# Mutational analysis of a minibinder against PhnG

Target, the bacterial phosphonate C-P lyase system protein PhnG: MNQERQTWLGLLARANRDYLENIWATYNPGVPIQKLAGPETGLVQLNTQACKASVSFQFGEASCTRCVIAIGKIQGYAVHLGSDLRKAELAAYLDAFLQTAPSHQRELVLHPIRQQLELKKAERDQLTAATSVRFYTTQKT

Starting minibinder, 74 residues: HPAERPSEEFRRAIEELLRKDPTIRLVAVFRWDILFFAILIDKDGDVYIVVEDANTGEVLAFEADGNVDPALFN

Folding the sequences together gives this model.
């Protein structure tokens, strides 16, 4: 359970928000959801031990968003970098839902996320293989 | 009442990530409400999160969305 849950927490955190919205619309049981914390975005200071103090201000901040909910006794968590409050809500809802779902239903929810991440990885690997010809644009940030 | 400090399990989860991939760096540890967080980043800028629920002591580690330029940490 813990290893399986850690897997889907990572998948949900990296999933497309519109996909999470659609899948939640399909599986929402219509029961009350208790908001235990958030959704809320905060700023987190990022530091490394390899960085000298003279340049530490330049390594900046990241927005971090988290949400904790309960459906009955089951708590759902979400955390990700960025400021998308609704994505955190949806991921937390689905984390709680998946804890009581049978394994084939879990796979129906999670498989499309795996496929999307594999396509992103393949696209990234193809760009890396083509780095000897540098046609990058400044719009990629 | 919730724990005031992260557990030894939280520390071990961080250390396991650092051991599995020597390019991973720990970049933040903080508390937010009932959760303790660690953020780690690898050489490709991929993000890993360790979270502990201060009330239950449950510890979870996973990859998260986001990409941080690893050059910021050299």
């Amino acid at each position: 359970m813990n290893q399986e849950r850690q897997t889907w927490l990572g998948l949900l955190a990296r999933a497309n928000r519109d996909y999470l919205e659609n899948i939640w619309a399909t599986y929402n049981p219509g029961v009350p959801i208790q908001k235990l914390a958030g959704p809320e975005t905060g700023l987190v200071q990022l530091n490394t031990q390899a960085c000298k103090a003279s340049v530490s201000f330049q390594f900046g901040e990241a927005s971090c968003t988290r949400c904790v909910i309960a459906i009955g006794k089951i708590q759902g968590y979400a955390v990700h970098l960025g400021s998308d409050l609704r994505k955190a809500e949806l991921a937390a809802y689905l984390d709680a839902f998946l804890q009581t779902a049978p394994s084939h239903q879990r796979e129906l929810v999670l498989h499309p996320i795996r496929q999307q991440l594999e396509l992103k990885k393949a696209e990234r690997d193809q760009l890396t293989a083509a780095t000897s010809v540098r046609f990058y644009t400044t719009q990629k940030t | 009442h919730p724990a005031e400090r992260p557990s030894e399990e939280f520390r071990r989860a961080i250390e396991e990530l650092l051991r599995k991939d020597p390019t991973i760096r720990l970049v933040a540890v903080f508390r937010w409400d009932i959760l303790f967080f660690a953020i780690l980043i690898d050489k490709d800028g991929d993000v890993y999160i360790v979270v502990e629920d201060a009330n239950t002591g449950e510890v979870l580690a996973f990859e998260a969305d986001g990409n941080v330029d690893p050059a910021l940490f050299n």

All structures and binding outcomes described here were predicted by computation, and none came from an assay.

The site on PhnG comprised a face of β-strands bearing Val44, Leu46, Arg66, Tyr77, Val79 and Leu81, and an adjacent helix bearing Arg5, Gln6, Leu9, Gly10 and Arg14. The binder covered it with four strands, burying mostly nonpolar side chains and pairing acidic ones with the target's arginines.

Each mutant was made from and compared with the baseline, the best design up to that point, initially the starting sequence. Mutations were carried forward only where stated.

## A61V

Modeling suggested that the binder retained its affinity upon A61V. Binder Ala61, in the fourth strand, hydrogen-bonded to target Gln6 through its backbone, and valine did the same. A main-chain bond depends little on the side chain, which probably explained the tolerance.

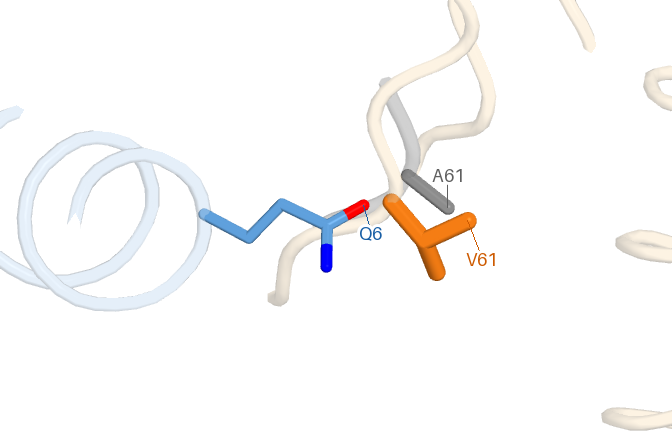
A61V beside target Gln6, with the old side chain in gray, the new one in orange and the target in blue. Each close-up shows one of several predicted models, with close polar atoms joined by dashes; the discussion ignores those that don't recur across predictions.

## D65L

Once D65L was made, the binder was predicted to grip the target more loosely than the baseline did. Binder Asp65, in the fourth strand, had rested against target Arg14 and formed a salt bridge with target Lys87. The mutant could not be placed reliably, but leucine was plausibly a poor partner for these basic residues.

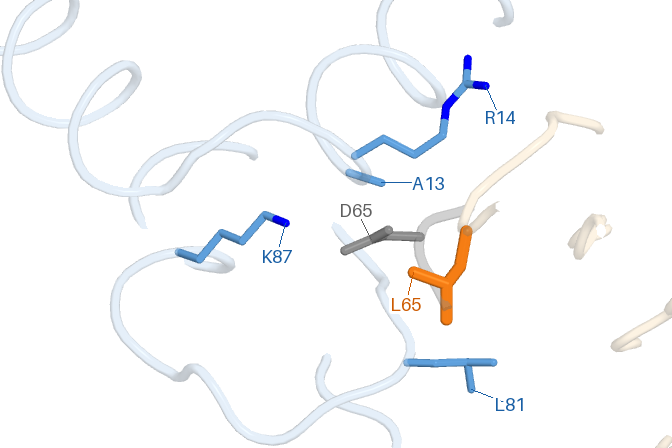
D65L with target Ala13, Arg14, Leu81 and Lys87.

## F37Q and F62M

With F37Q and F62M in place, the binder matched the baseline in predicted affinity. Binder Phe37, in the second strand, had packed against target Arg66 and Val79, which glutamine only grazed. In the fourth strand, binder Met62 kept the phenylalanine's contact with target Leu9 but not those with Gly10 and Val79. New packing by binder Ile34, Leu35 and Val51 may have compensated.

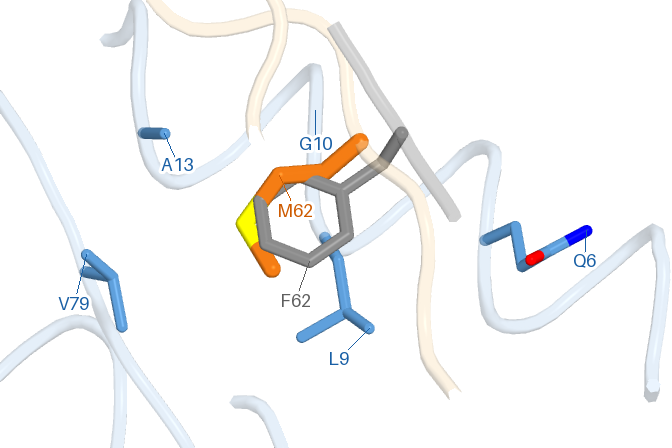
F62M with target Gln6, Leu9, Gly10, Ala13 and Val79.

## W32S and D65N

W32S and D65N together were expected to leave affinity intact. Binder Trp32, in the first strand, had lain across target Glu40 to Gly42 and Cys64 to Arg66, whereas serine made a hydrogen bond to Arg66. Binder Asn65 gave up the salt bridge to target Lys87 but packed against target Leu81 and bonded to its backbone. The binder also shifted, and the new polar contacts may have offset the missing ring.

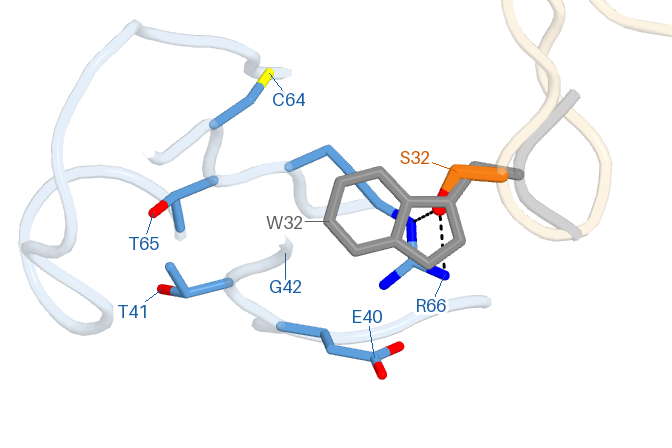
W32S with target Glu40 to Gly42 and Cys64 to Arg66.

## D33L

The model estimated that D33L did not change binding. This binder loop residue exchanged a salt bridge to target Arg66 for nonpolar contact with target Ala37. Neighboring binder Trp32 left target Thr41, Gly42 and Cys64 for Ala37 and Gly38, and gained a hydrogen bond to Glu40. The gains and losses apparently balanced.

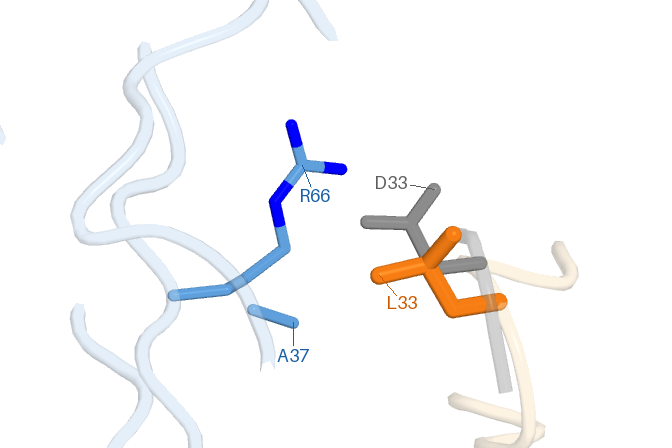
D33L with target Ala37 and Arg66.

## F62I and D65E

The mutant carrying F62I and D65E showed a computed loss in affinity. Binder Ile62 reached only target Leu9, and the backbone bond from binder Ala61 to target Gln6 disappeared. Binder Glu65 lost contact with target Arg14 but formed salt bridges with target Lys87 and Lys120. This mutant alone could not show which change was responsible.

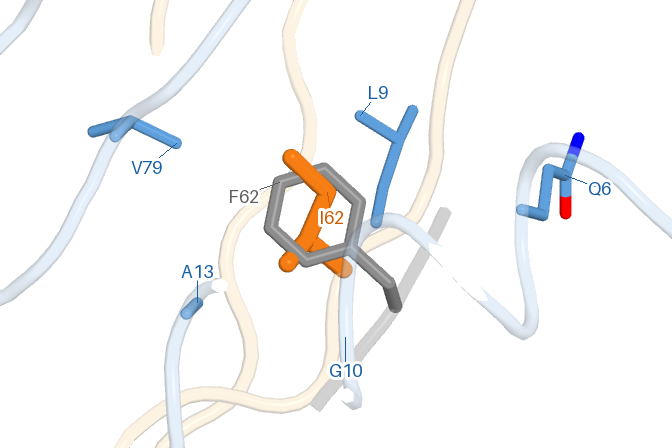
F62I with target Gln6, Leu9, Gly10, Ala13 and Val79.

## V27L and V59L

Modeling suggested that the binder lost affinity upon V27L and V59L. Binder Val27, in the first strand, had shared a main-chain hydrogen bond with target Asn47, while binder Val59, in the fourth, only brushed target Asn2 and Gln6. No dependable binding mode emerged for the mutant. Leucine favors strands less than β-branched valine does, which could have mattered at either position.

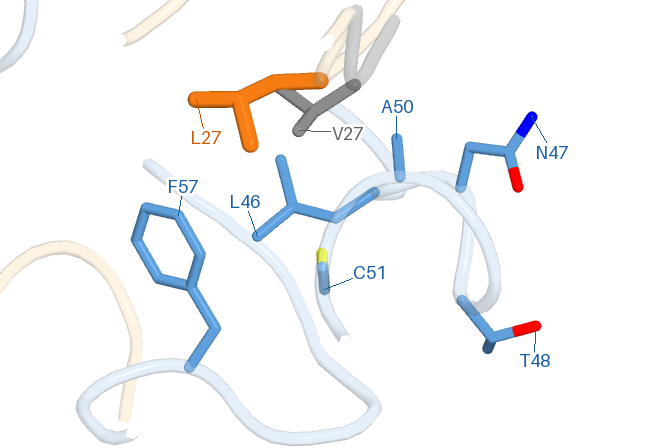
V27L with target Leu46, Asn47, Thr48 and Phe57.

## A28F and L72H

Once A28F and L72H were made, the modeled grip was far looser than the baseline's. Binder Ala28, in the first strand, had sat lightly against target Val44 to Leu46, and binder Leu72, in a loop, had packed against target Phe59. The mutant's placement was uncertain. Crowding by the new phenyl ring, loss of the loop's hydrophobic contact, or both could have been responsible.

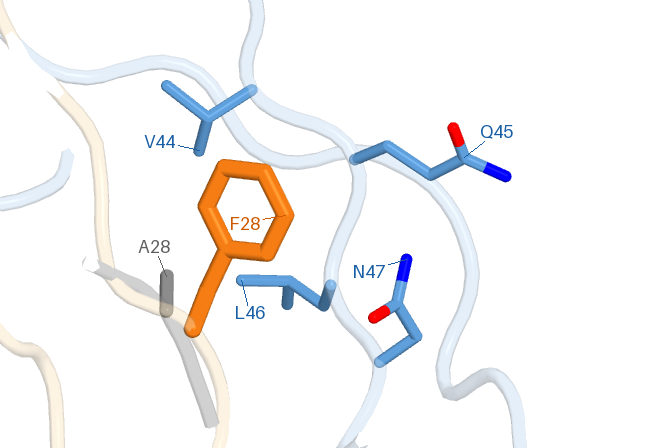
A28F with target Val44, Gln45, Leu46 and Asn47.

## W32K

With W32K in place, the binder was predicted to underperform the baseline by a wide margin. The broad contact surface of binder Trp32 was removed, and no reliable complex was obtained. Because serine had been tolerated here alongside D65N, loss of the ring may not have been the whole cause. A positive charge near target Arg66 was a likely further penalty.

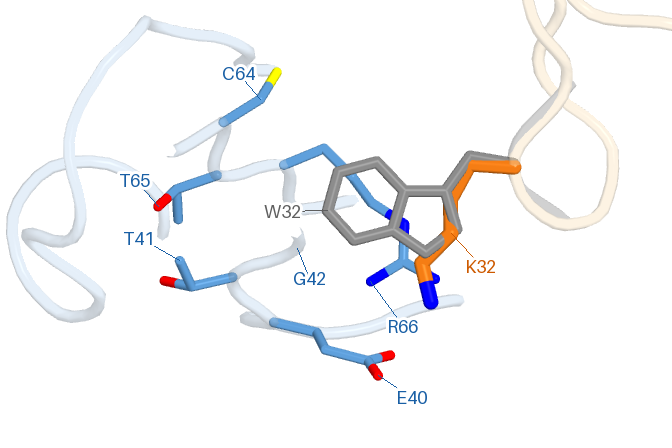
W32K laid onto the baseline's pose, with target Glu40 to Gly42 and Cys64 to Arg66.

## F62K

F62K was expected to lower affinity sharply. Binder Phe62 had spanned Leu9 and Gly10 of the target helix and Val79 of the target strands. The mutant had no well-defined position on the target, but burying a charged amine in this nonpolar patch would presumably be costly.

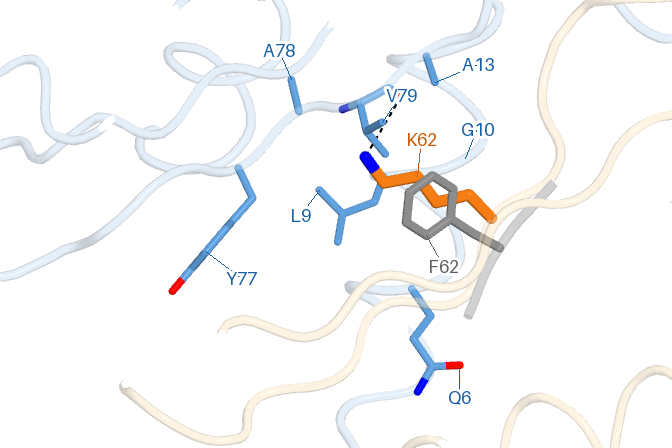
F62K with target residues including Leu9, Gly10, Tyr77 and Val79.

## V27Y and L60R

The model estimated that V27Y with L60R greatly diminished binding. Binder Leu60, in the fourth strand, had nestled among target Arg5, Gln6, Leu9 and Tyr77. Arginine there could have repelled target Arg5, and a bulky binder Tyr27 could have disturbed the main-chain pairing with target Asn47. Neither explanation could be checked, as the mutant's geometry was unresolved.

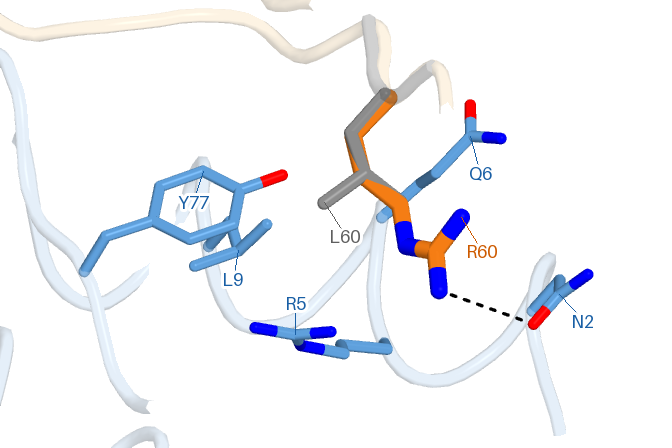
L60R with target Asn2, Arg5, Gln6, Leu9 and Tyr77.

## F62I

F62I alone gave a computed loss in affinity. Binder Ile62 again touched target Leu9 without reaching Gly10 or Val79, so this mutation could have accounted for the earlier loss with D65E. Methionine had given up the same contacts without penalty when paired with F37Q. The difference may have lain in isoleucine's stiffer, branched shape or in that double mutant's compensating contacts.

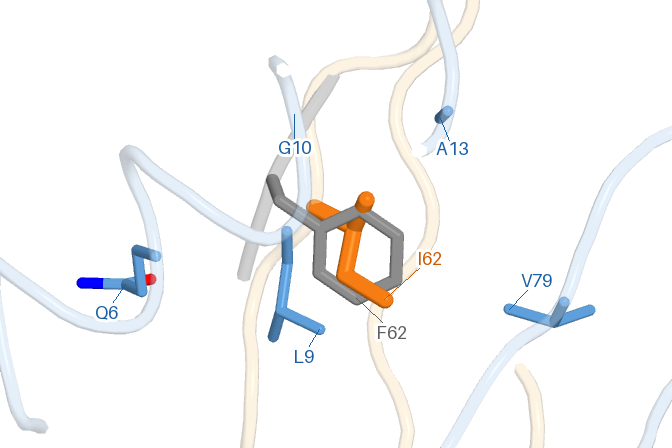
F62I beside target Gln6, Leu9, Gly10, Ala13 and Val79.

## L60K and F62L

Modeling suggested that the binder lost much of its affinity upon L60K and F62L. Binder Leu60 and Phe62 had jointly covered target Leu9, and their replacements yielded no trustworthy arrangement. A positive charge near target Arg5 would fit the result for the mutant containing L60R, although the smaller side chain at binder position 62 may also have contributed.

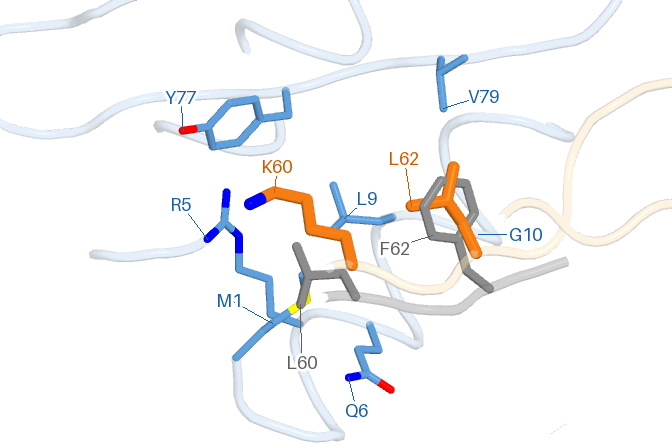
L60K and F62L with target Arg5, Gln6, Leu9, Gly10, Tyr77 and Val79.

## V27T and E63L

Once V27T and E63L were made, the binder was predicted to grip the target more tightly than the baseline did. Binder Thr27, β-branched like valine, kept the main-chain bond to target Asn47 and added packing against target Leu46. In the fourth strand, binder Leu63 lay against target Arg14 without the glutamate's salt bridge.

Elsewhere, binder Ile39 reached target Leu46 and the backbone of binder Gly66 bonded to target Arg124, while binder Asp65 lost its contacts with target Arg14 and Lys87. The new contacts seemingly outweighed the lost ion pairs, though neither mutation could be credited alone. Both were carried forward in the new baseline.

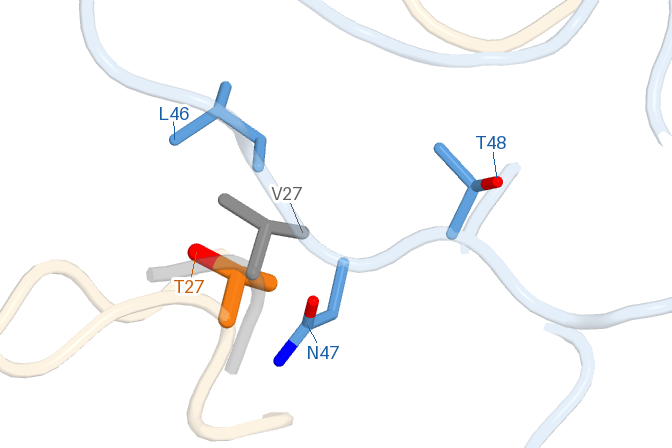
V27T with target Leu46, Asn47 and Thr48.

## W32F and N74Q

With W32F and N74Q in place, predicted binding fell below that of the new baseline. Binder Phe32 kept target Glu40 and Arg66 and gained Ala37, but no longer covered Thr41, Gly42 or Cys64. The binder shifted, and its Asp33 lost the salt bridge to target Arg66. At the binder's C-terminus, Gln74 merely traded a glancing contact with target Phe59 for one with Phe57, making W32F the likelier, though unproven, cause.

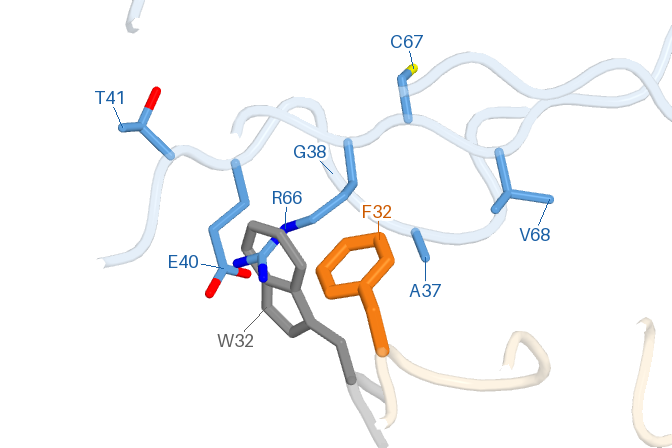
W32F with target residues including Ala37, Glu40, Thr41 and Arg66.

## V51I

V51I was expected to raise affinity greatly. Binder Val51, in the third strand, had made no persistent contact with the target, whereas isoleucine packed against target Tyr77. One additional carbon probably closed a gap beside the aromatic ring while preserving the β-branching that suits a strand. V51I joined V27T and E63L in the baseline.

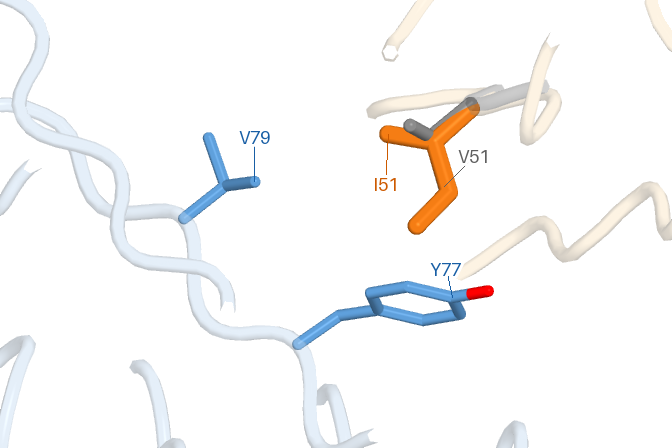
V51I with target Tyr77 and Val79.

## F37I and L63E

The model estimated that F37I with L63E left binding essentially unchanged. Binder Ile37 held target Val79 but lost Arg66, while binder Glu63 restored the salt bridge to target Arg14. Either both mutations were nearly neutral or their effects canceled, and the baseline was kept.

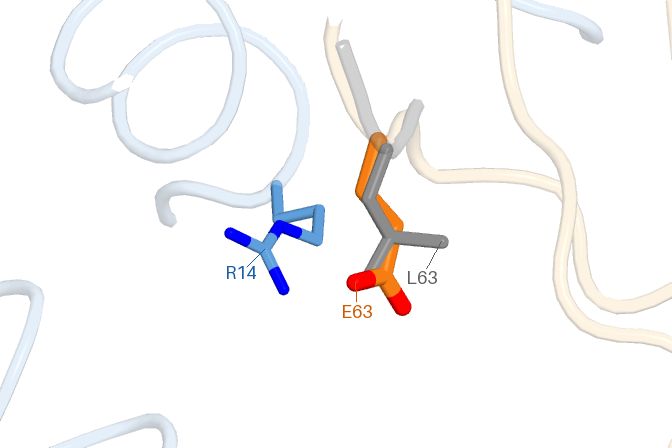
L63E with target Arg14.

## L63D

L63D gave a large computed loss in affinity. In the baseline, binder Leu63 both packed against target Arg14 and bonded to it through the backbone, whereas aspartate only skimmed target Gly10 and Arg14. Since glutamate had been tolerated, negative charge alone was an unlikely cause. Aspartate was probably too short to lie along the arginine, and it also suits strands poorly.

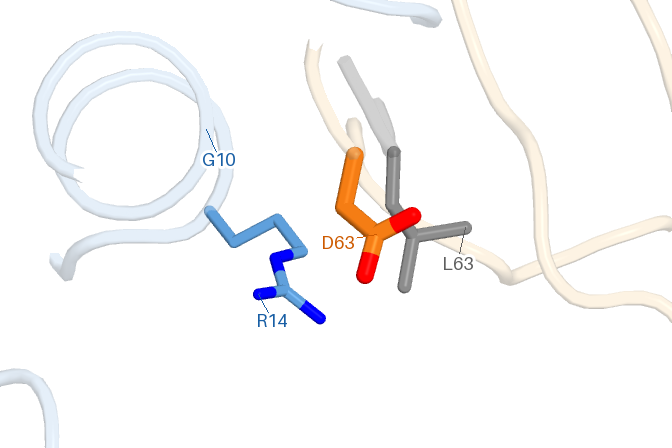
L63D with target Gly10 and Arg14.

## The V27T, V51I and E63L design

The best design in the series carried V27T, V51I and E63L. It was predicted to bind far better than the starting sequence, and its interface was modeled with confidence.

Final sequence: HPAERPSEEFRRAIEELLRKDPTIRLTAVFRWDILFFAILIDKDGDVYIVIEDANTGEVLAFLADGNVDPALFN

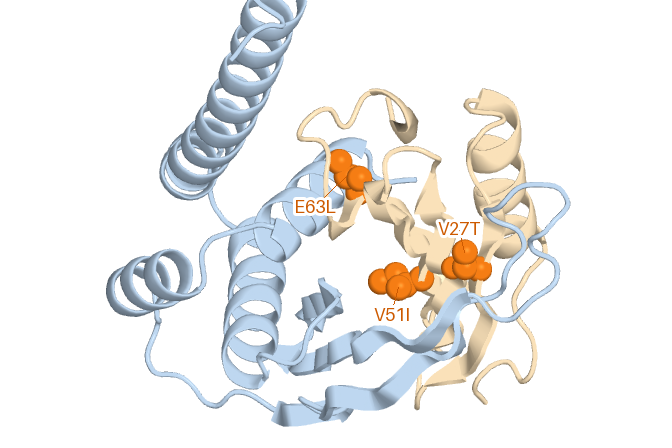
The final complex, with the target in pale blue, the binder in pale orange and the side chains introduced by V27T, V51I and E63L as orange spheres.

## What PhnG favored in a binder

The predictions favored a closely fitted nonpolar surface over target Leu9, Tyr77 and Val79. Isoleucine at binder position 51 gave the clearest gain, alongside leucine at 60 and phenylalanine at 62. Binder position 37 appeared more permissive, accepting glutamine or isoleucine in double mutants, and methionine was similarly tolerated at 62.

Around this core, the predictions favored a small β-branched residue at binder position 27, pairing with the backbone of target Asn47, and a side chain at 63 able to lie along target Arg14, such as leucine or glutamate. Tryptophan at binder position 32 suited the surface around target Arg66, although serine was accommodated together with D65N. Individual salt bridges appeared dispensable when other contacts replaced them.

The predictions disfavored lysine at binder position 32, lysine or isoleucine at 62, aspartate at 63 and leucine at 65. Evidence from double mutants alone also argued against positive charge at binder position 60, phenylalanine at 32 and larger side chains at 27 and 28.